Biochemist: A tryptophan in the C-terminal loop stands out at this site on a carrier domain-containing protein from Actinomycetes. The binder is a nanobody, numbered sequentially along its chain.

The target sequence is: MSPAELEEILTRVVHPDDPHRRVLLPDEQLDTPLDDLDVDSLSRAEMVAVLGDTYRIDISDEQAAALDTPRAVLEFVSAHATPGGPWA

The starting nanobody is: QLQLVESGGGLVQAGGSLRLSCTASGSAYQMGWFRQGPGKEREFVASIFVKTGFTYYVDSVKGRFTISRDNAKNTLYLQMNSLKSEDTAVYYCAATVEFLGTEPSHWGKGTRVTVSS

Predicted complex (target, then binder):
């Protein structure tokens, strides 16, 4: 999963009906809490559902709670979308 | 150039414990451990993402092995408990210096672990 793919998912769940609003994830935003990027608890739950469906991952409630920054999301998908683990 | 130096290998009785260390000379995005048993291919054991602390383990070591890092010492650890004879291997520290890299780019020389019955 790339930062651009995550931007698209977040943009869809945060601004579903506004083509002029986008979520941007430049390198300096990767460690910014999702709450500070206007990703509220509903949008975060929708993001988790989209990630699970897109990458075929069963995301537990505990795992979902740890996905609190863009970096955490990107690294989580990297670890769990690859059969046999992140380095297989 | 990133250097990885393992230590802590040795001879241990089955059921015993051992802690491996790997000191890194620079930054990495992900670090972990592989092992190669006699007559076997090198296999993944565990990894940790340096920034977030997310960990991943091969099924055969879950609940027995714990990967961790000391950021101040730039040192990776593998705590190995409830050791079995099938854990006998040369253990290699591994790292990637690329964000979201799909394979290790740097390797240590390895440290030998022998589990006796």

How do they meet?

Structural biologist: Every structure and binding effect we discuss is a computational prediction, with nothing measured. Binder Gln30, Phe34, Phe44, Ser47, Thr96 and Pro104 surround that tryptophan, target Trp87, while binder Tyr56 lies against the loop just before it. Binder Phe49, Lys51, Thr52, Phe54, Phe99 and Leu100 meet a mostly helical surface around target Arg71 and Glu75. Each design is compared with its parent, the best one so far.

Biochemist: What does Phe99Gln/Pro104Ile do to the starting nanobody?

Structural biologist: Predicted affinity is lower. In the parent, binder Phe99 rests against target Leu30, Arg71 and Leu74, and binder Pro104 against target Trp87. The variant cannot be placed reliably, so either edit could be responsible.

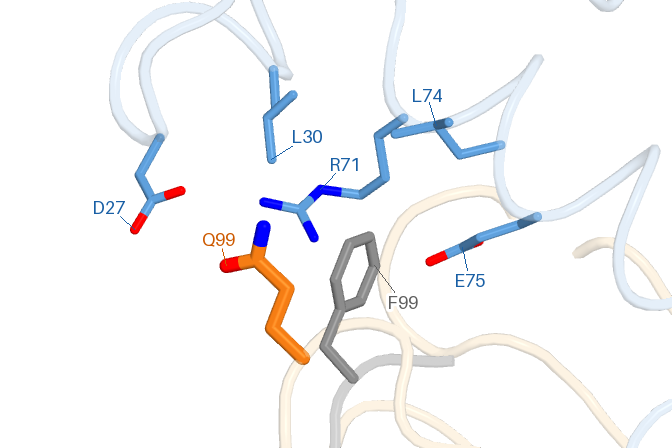
Phe99Gln is shown with the old side chain in gray, the new one in orange, and target residues including Leu30, Arg71 and Leu74 in blue. In every panel, a dashed line is a polar contact in that particular model; the description keeps to bonds found in a majority of the models.

Biochemist: And Val97Leu/Phe99Tyr/Leu100Phe?

Structural biologist: The modelled interface deteriorates sharply. Binder Val97 has no consistent partner, but Leu100 lies on target Leu74 and Glu75, beside Phe99. Enlarging both contacting residues may crowd the helix, though there is no dependable pose to check.

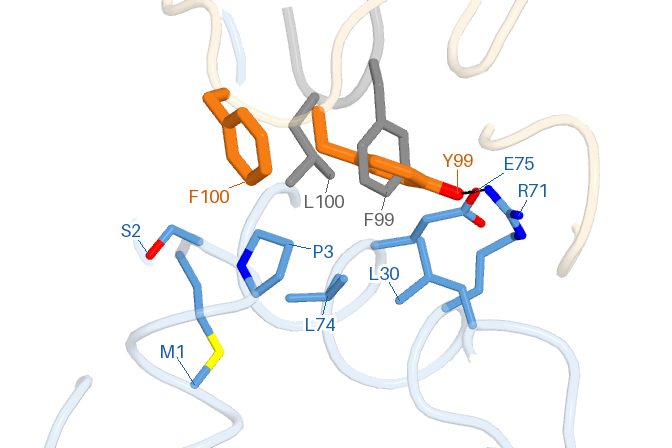
Phe99Tyr/Leu100Phe is shown near target Leu30, Arg71, Leu74 and Glu75.

Biochemist: What about Phe99Tyr alone?

Structural biologist: It is expected to hurt. It adds a hydroxyl to a ring that touches two target leucines, where a polar group may need a hydrogen-bonding partner. That is only an inference, since the new ring's position is uncertain.

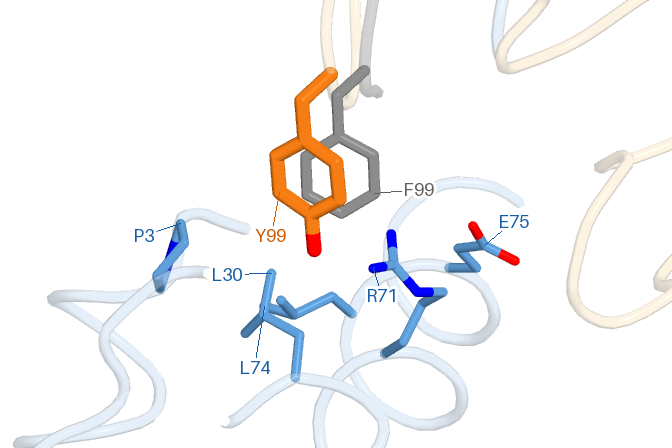
Phe99Tyr appears with target Leu30, Arg71, Leu74 and Glu75.

Biochemist: How does Thr96Ser/Val97Leu/Phe99Tyr compare?

Structural biologist: Predicted affinity is about the same, so the parent stays. Binder Tyr99 gives up the leucine contacts and hydrogen-bonds to target Arg71 and Glu75. Binder Ser96 still meets target Trp87, Leu97 has no steady partner, and binder Gln30 gains target Pro86. The accompanying edits apparently offset the tyrosine's cost, but I cannot say which matters.

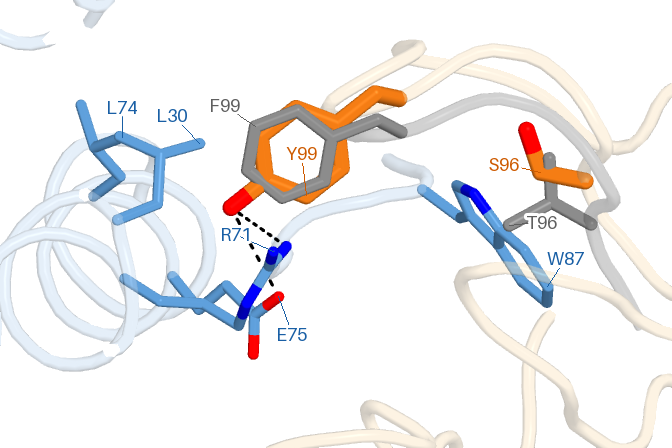
Thr96Ser/Phe99Tyr is drawn with target Arg71, Glu75 and Trp87.

Biochemist: What happens with Ser47Trp/Leu100Asn?

Structural biologist: Predicted affinity is much lower, and no convincing complex emerges. Binder Ser47 sits against target Trp87, where an indole may not fit, while asparagine would replace a nonpolar contact with target Leu74. Either could contribute.

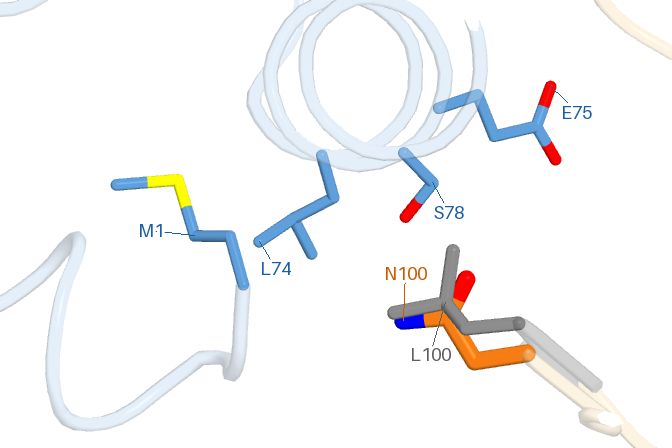
Leu100Asn is shown beside target Leu74, Glu75 and Ser78.

Biochemist: And Phe99Trp?

Structural biologist: The modelled interface deteriorates, and the pose is uncertain. Tryptophan keeps the aromatic character, so its larger size or different shape may suit the patch at target Leu30, Arg71 and Leu74 less well.

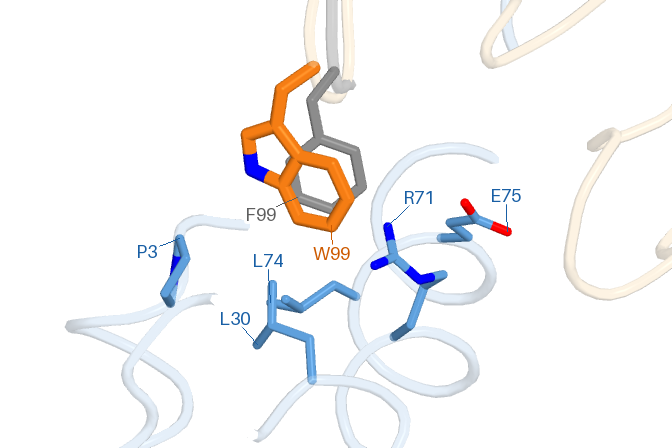
Phe99Trp appears among target Leu30, Arg71 and Leu74.

Biochemist: What of Gly32Tyr/Ser47Arg/Glu103Asp?

Structural biologist: These edits are expected to hurt badly. Binder Gly32 and Glu103 only graze target Trp87, while Ser47 sits against it. Two much larger side chains could obstruct the tryptophan's space, although the variant has no reliable placement to show it.

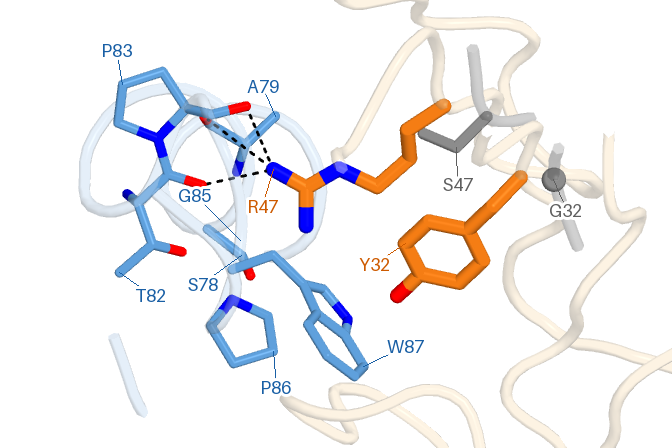
Gly32Tyr/Ser47Arg is shown with target Ala79, Pro86 and Trp87.

Biochemist: How does Gln30Leu/Phe54Ile/Thr55Tyr fare?

Structural biologist: The modelled interface improves greatly, and this becomes the parent. Binder Leu30 touches target Pro86 as well as Trp87. Binder Ile54 keeps target Ala72 and Phe76 but trades Ala66 for Glu75, and binder Tyr55 brushes target His80, where threonine had no steady contact.

Elsewhere, binder Tyr29 gains a hydrogen bond to target Glu75, and both it and Thr52 settle against that residue. Binder Phe49 loses target Ala79, and binder Phe99 and Leu100 lose target Leu74. The compact isoleucine may let the helix seat differently, but the three edits share the credit.

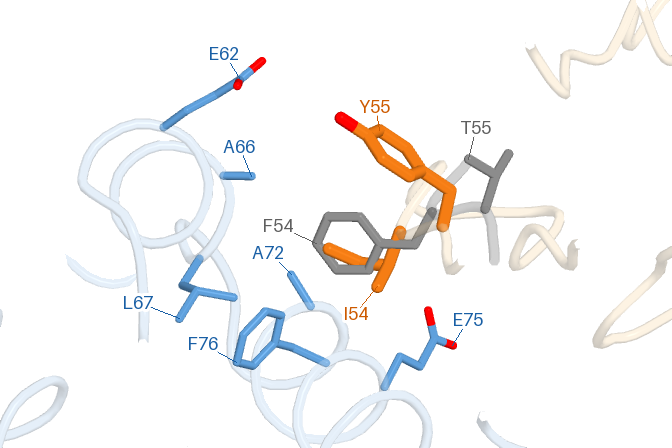
Phe54Ile/Thr55Tyr is drawn with target Ala66, Ala72, Glu75 and Phe76.

Biochemist: What does Pro104Val do on that parent?

Structural biologist: Predicted affinity is higher, and the edit is carried forward. Both side chains contact target Trp87. Binder Tyr29 loses its hydrogen bond, and binder Tyr56 and Thr96 lose packing against target Pro86 and Trp87 respectively, so the contacts do not explain the gain. Valine may relax the backbone while keeping a small nonpolar surface by the indole.

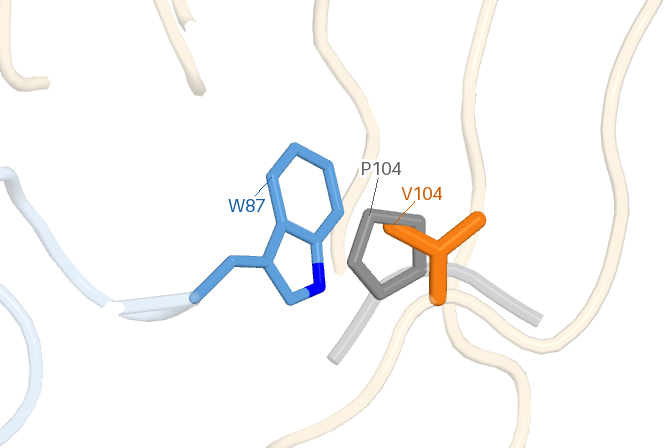
Pro104Val is shown beside target Trp87.

Biochemist: And Leu30Gln/Thr96Ser?

Structural biologist: The pair is expected to help, and it gives the new parent. Binder position 30 returns to glutamine and keeps both target Pro86 and Trp87. Binder Ser96 rests against Trp87, where the parent's threonine makes a hydrogen bond. Binder Tyr56 regains target Pro86 but loses a hydrogen bond to the Gly84 backbone, and binder Leu100 gains target Leu74 and Glu75, while some other packing is lost. It looks like a subtle reseating that I cannot assign to either edit.

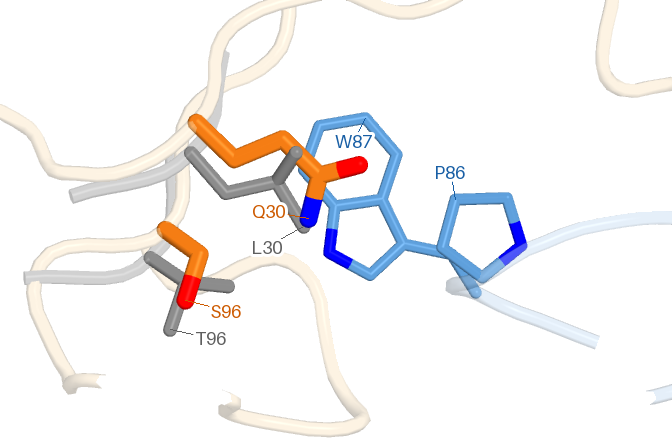
Leu30Gln/Thr96Ser appears with target Pro86 and Trp87.

Biochemist: What about Ser96Ile/Thr102Phe?

Structural biologist: The modelled interface deteriorates severely. Binder Ile96 still meets target Trp87, and Phe102 only skims Pro86 and Trp87, as threonine does. Binder Gln30 gains a hydrogen bond to target Trp87 and loses Pro86. Extra bulk might shift the target's loop, but these modest changes hardly explain so large a drop.

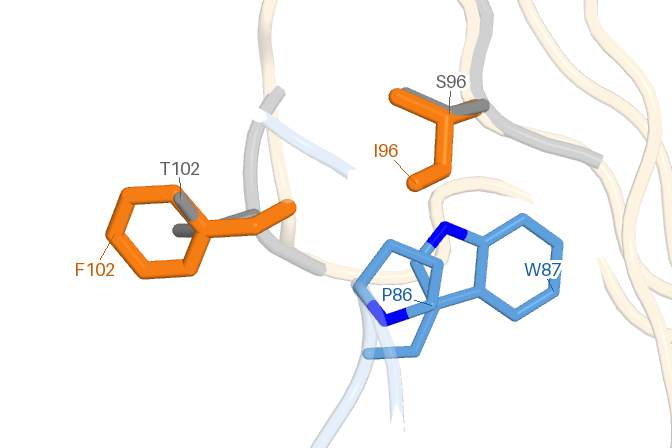
Ser96Ile/Thr102Phe is shown near target Pro86 and Trp87.

Biochemist: How does Lys51Phe/Val104Tyr come out?

Structural biologist: Predicted affinity is far lower, with no trustworthy pose. Binder Lys51 forms a salt bridge with target Asp31, despite lying near the positive Arg71, and phenylalanine cannot replace that bridge. Tyrosine may also be too large for valine's place against target Trp87.

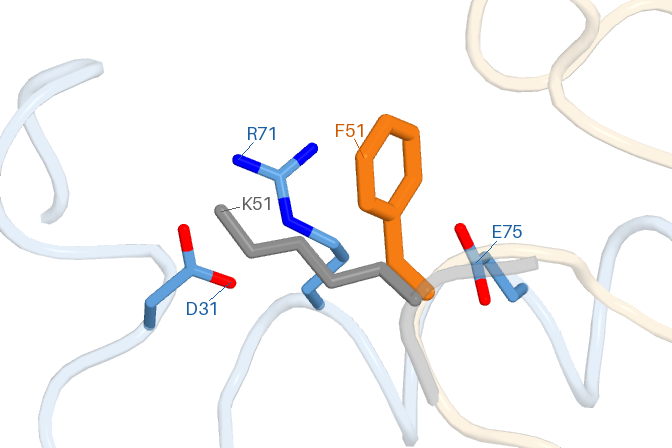
Lys51Phe is drawn with target Asp31, Arg71 and Glu75.

Biochemist: And Tyr56Asn/Ala95Asp/Ser96Arg?

Structural biologist: That is expected to hurt greatly. Binder Tyr56 spreads across target Ala79, His80, Gly84, Gly85 and Pro86, whereas asparagine keeps only His80 and a hydrogen bond to the Ala79 backbone. Binder Asp95 grazes target Trp87 and Arg96 lies against it, like the residues they replace. Lost ring coverage and new charges beside the indole are both plausible costs.

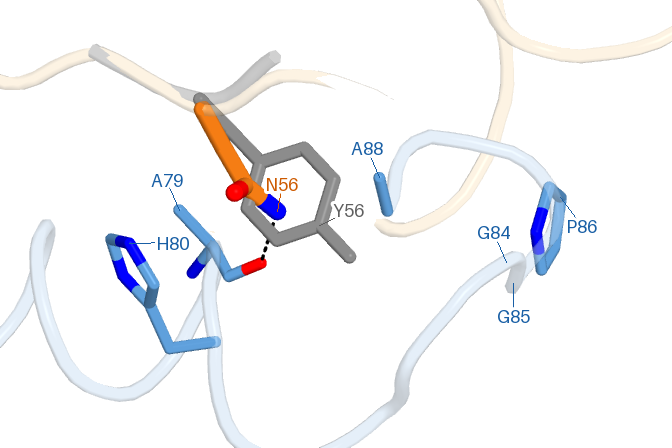
Tyr56Asn is shown with target Ala79, His80, Gly84, Gly85 and Pro86.

Biochemist: What follows from Gln30Glu/Gly101Pro?

Structural biologist: A much lower predicted affinity. Binder Glu30 touches and hydrogen-bonds to target Trp87 but loses Pro86. Binder Pro101 lacks glycine's faint contact with Trp87, and binder Lys51 no longer rests on target Arg71. Partly burying a charge or stiffening the binder's loop could outweigh the new bond.

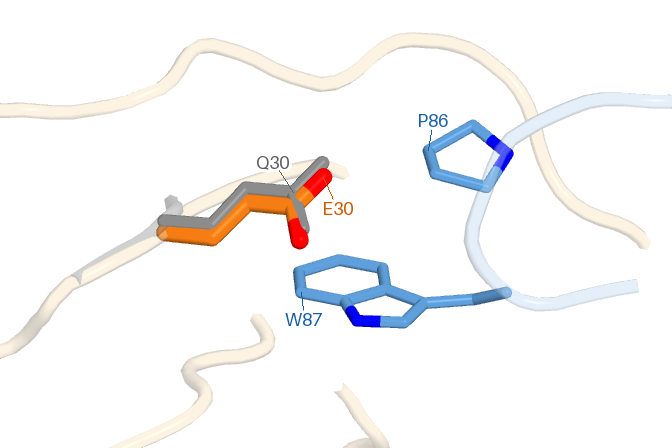
Gln30Glu appears beside target Pro86 and Trp87.

Biochemist: What about Ser47Tyr/Thr52Tyr/Leu100Tyr?

Structural biologist: The modelled interface deteriorates drastically, leaving the arrangement unresolved. In the parent, binder Thr52 fits against target Arg71 and Ala72 and hydrogen-bonds to Glu75. Binder Ser47 and Leu100 also touch the target directly, so any of the three rings might cause crowding.

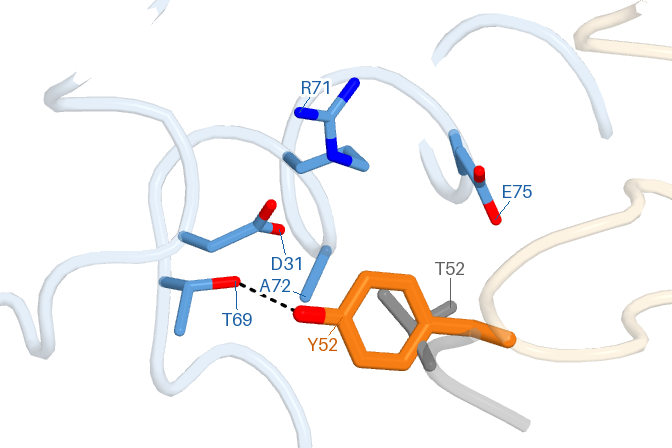
Thr52Tyr is drawn with target Arg71, Ala72 and Glu75.

Biochemist: And Ser47Gly/Thr52Val?

Structural biologist: Predicted affinity is far lower. Binder Gly47 loses target Trp87, while binder Val52 touches target Ala72 and Glu75 without the hydrogen bond or the Arg71 contact. Binder Phe44 and Phe49 find new contacts, but Gln30 and Phe44 lose target Pro86. Valine is about threonine's size, which suggests the hydroxyl matters, although the glycine may contribute too.

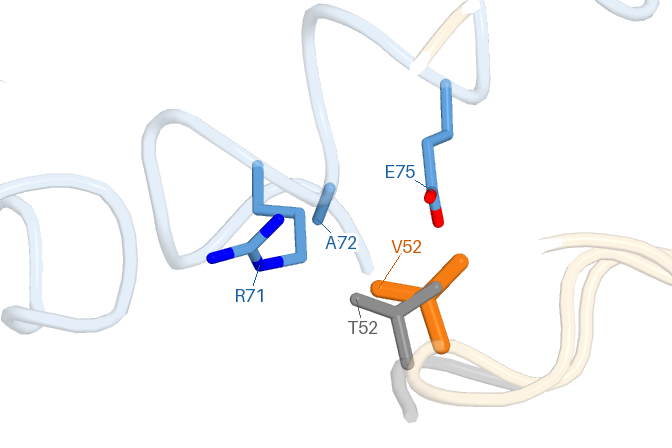
Thr52Val is shown against target Arg71, Ala72 and Glu75.

Biochemist: How does Ser96Met/Thr102Asn/Val104Glu fare?

Structural biologist: It is expected to hurt severely. Binder Met96 keeps target Trp87, but Asn102 and Glu104 have no stable contacts, so valine's packing on the indole is gone. Binder Phe44 also loses Trp87, and Lys51 loses its packing against target Asp31 and Arg71. A carboxylate probably prefers water to the indole, though that edit is not isolated.

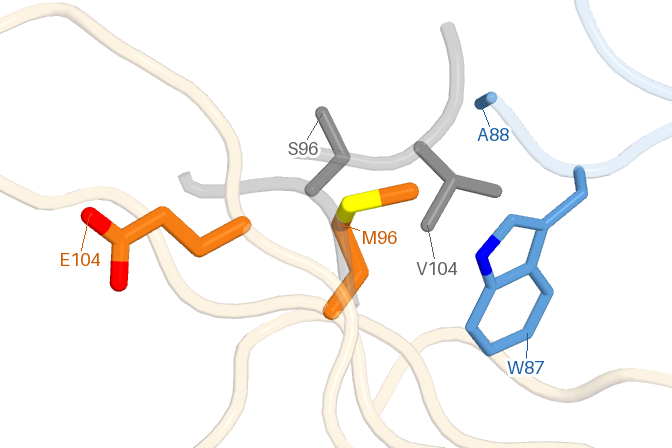
Ser96Met/Val104Glu appears with target Trp87 and Ala88.

Biochemist: What does Thr52Tyr do alone?

Structural biologist: Predicted affinity is much lower, so this edit needs no companions to do harm. Its new contacts are unknown because the pose is unreliable. Tyrosine's hydroxyl sits much farther from the backbone, and probably cannot reproduce threonine's bond to target Glu75 while the ring fits beside Arg71 and Ala72.

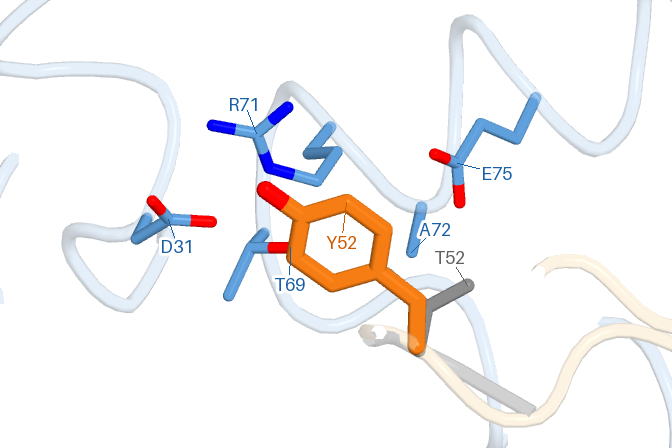
Thr52Tyr is laid onto the parent's pose, with target Arg71, Ala72 and Glu75.

Biochemist: Which design is best overall?

Structural biologist: The one carrying Phe54Ile/Thr55Tyr/Thr96Ser/Pro104Val relative to the start, with glutamine back at position 30. Its predicted affinity is far higher than the starting nanobody's, and its interface is modelled with confidence.

Its sequence is: QLQLVESGGGLVQAGGSLRLSCTASGSAYQMGWFRQGPGKEREFVASIFVKTGIYYYVDSVKGRFTISRDNAKNTLYLQMNSLKSEDTAVYYCAASVEFLGTEVSHWGKGTRVTVSS

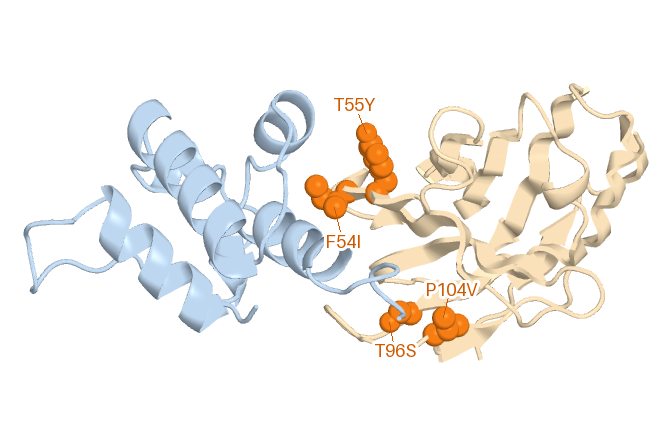
The whole final complex is shown with the target in pale blue, the binder in pale orange, and side chains that differ from the start as orange spheres.

Biochemist: So what does this target want from a binder?

Structural biologist: The predictions favor an uncharged pocket around target Trp87, built from aromatic binder Phe34 and Phe44, neutral Gln30, and small Ser47, Ala94, Ser96 and Val104. Beside it, they favor the broad ring of binder Tyr56 across the target's helix end and loop.

On the helical surface, they favor the short, hydroxyl-bearing binder Thr52 for target Glu75 and the positive binder Lys51 for target Asp31. Nonpolar binder residues complete the patch, with Ile54 on target Ala72 and Phe76, Phe99 on target Leu30, and Leu100 on target Leu74.

They disfavor tyrosine at binder position 52 and, as single edits, tyrosine or tryptophan at 99. They also disfavor adding bulk or charge around the target's tryptophan, or removing binder Ser47, Lys51 or Tyr56, though that advice rests on designs with several edits at once.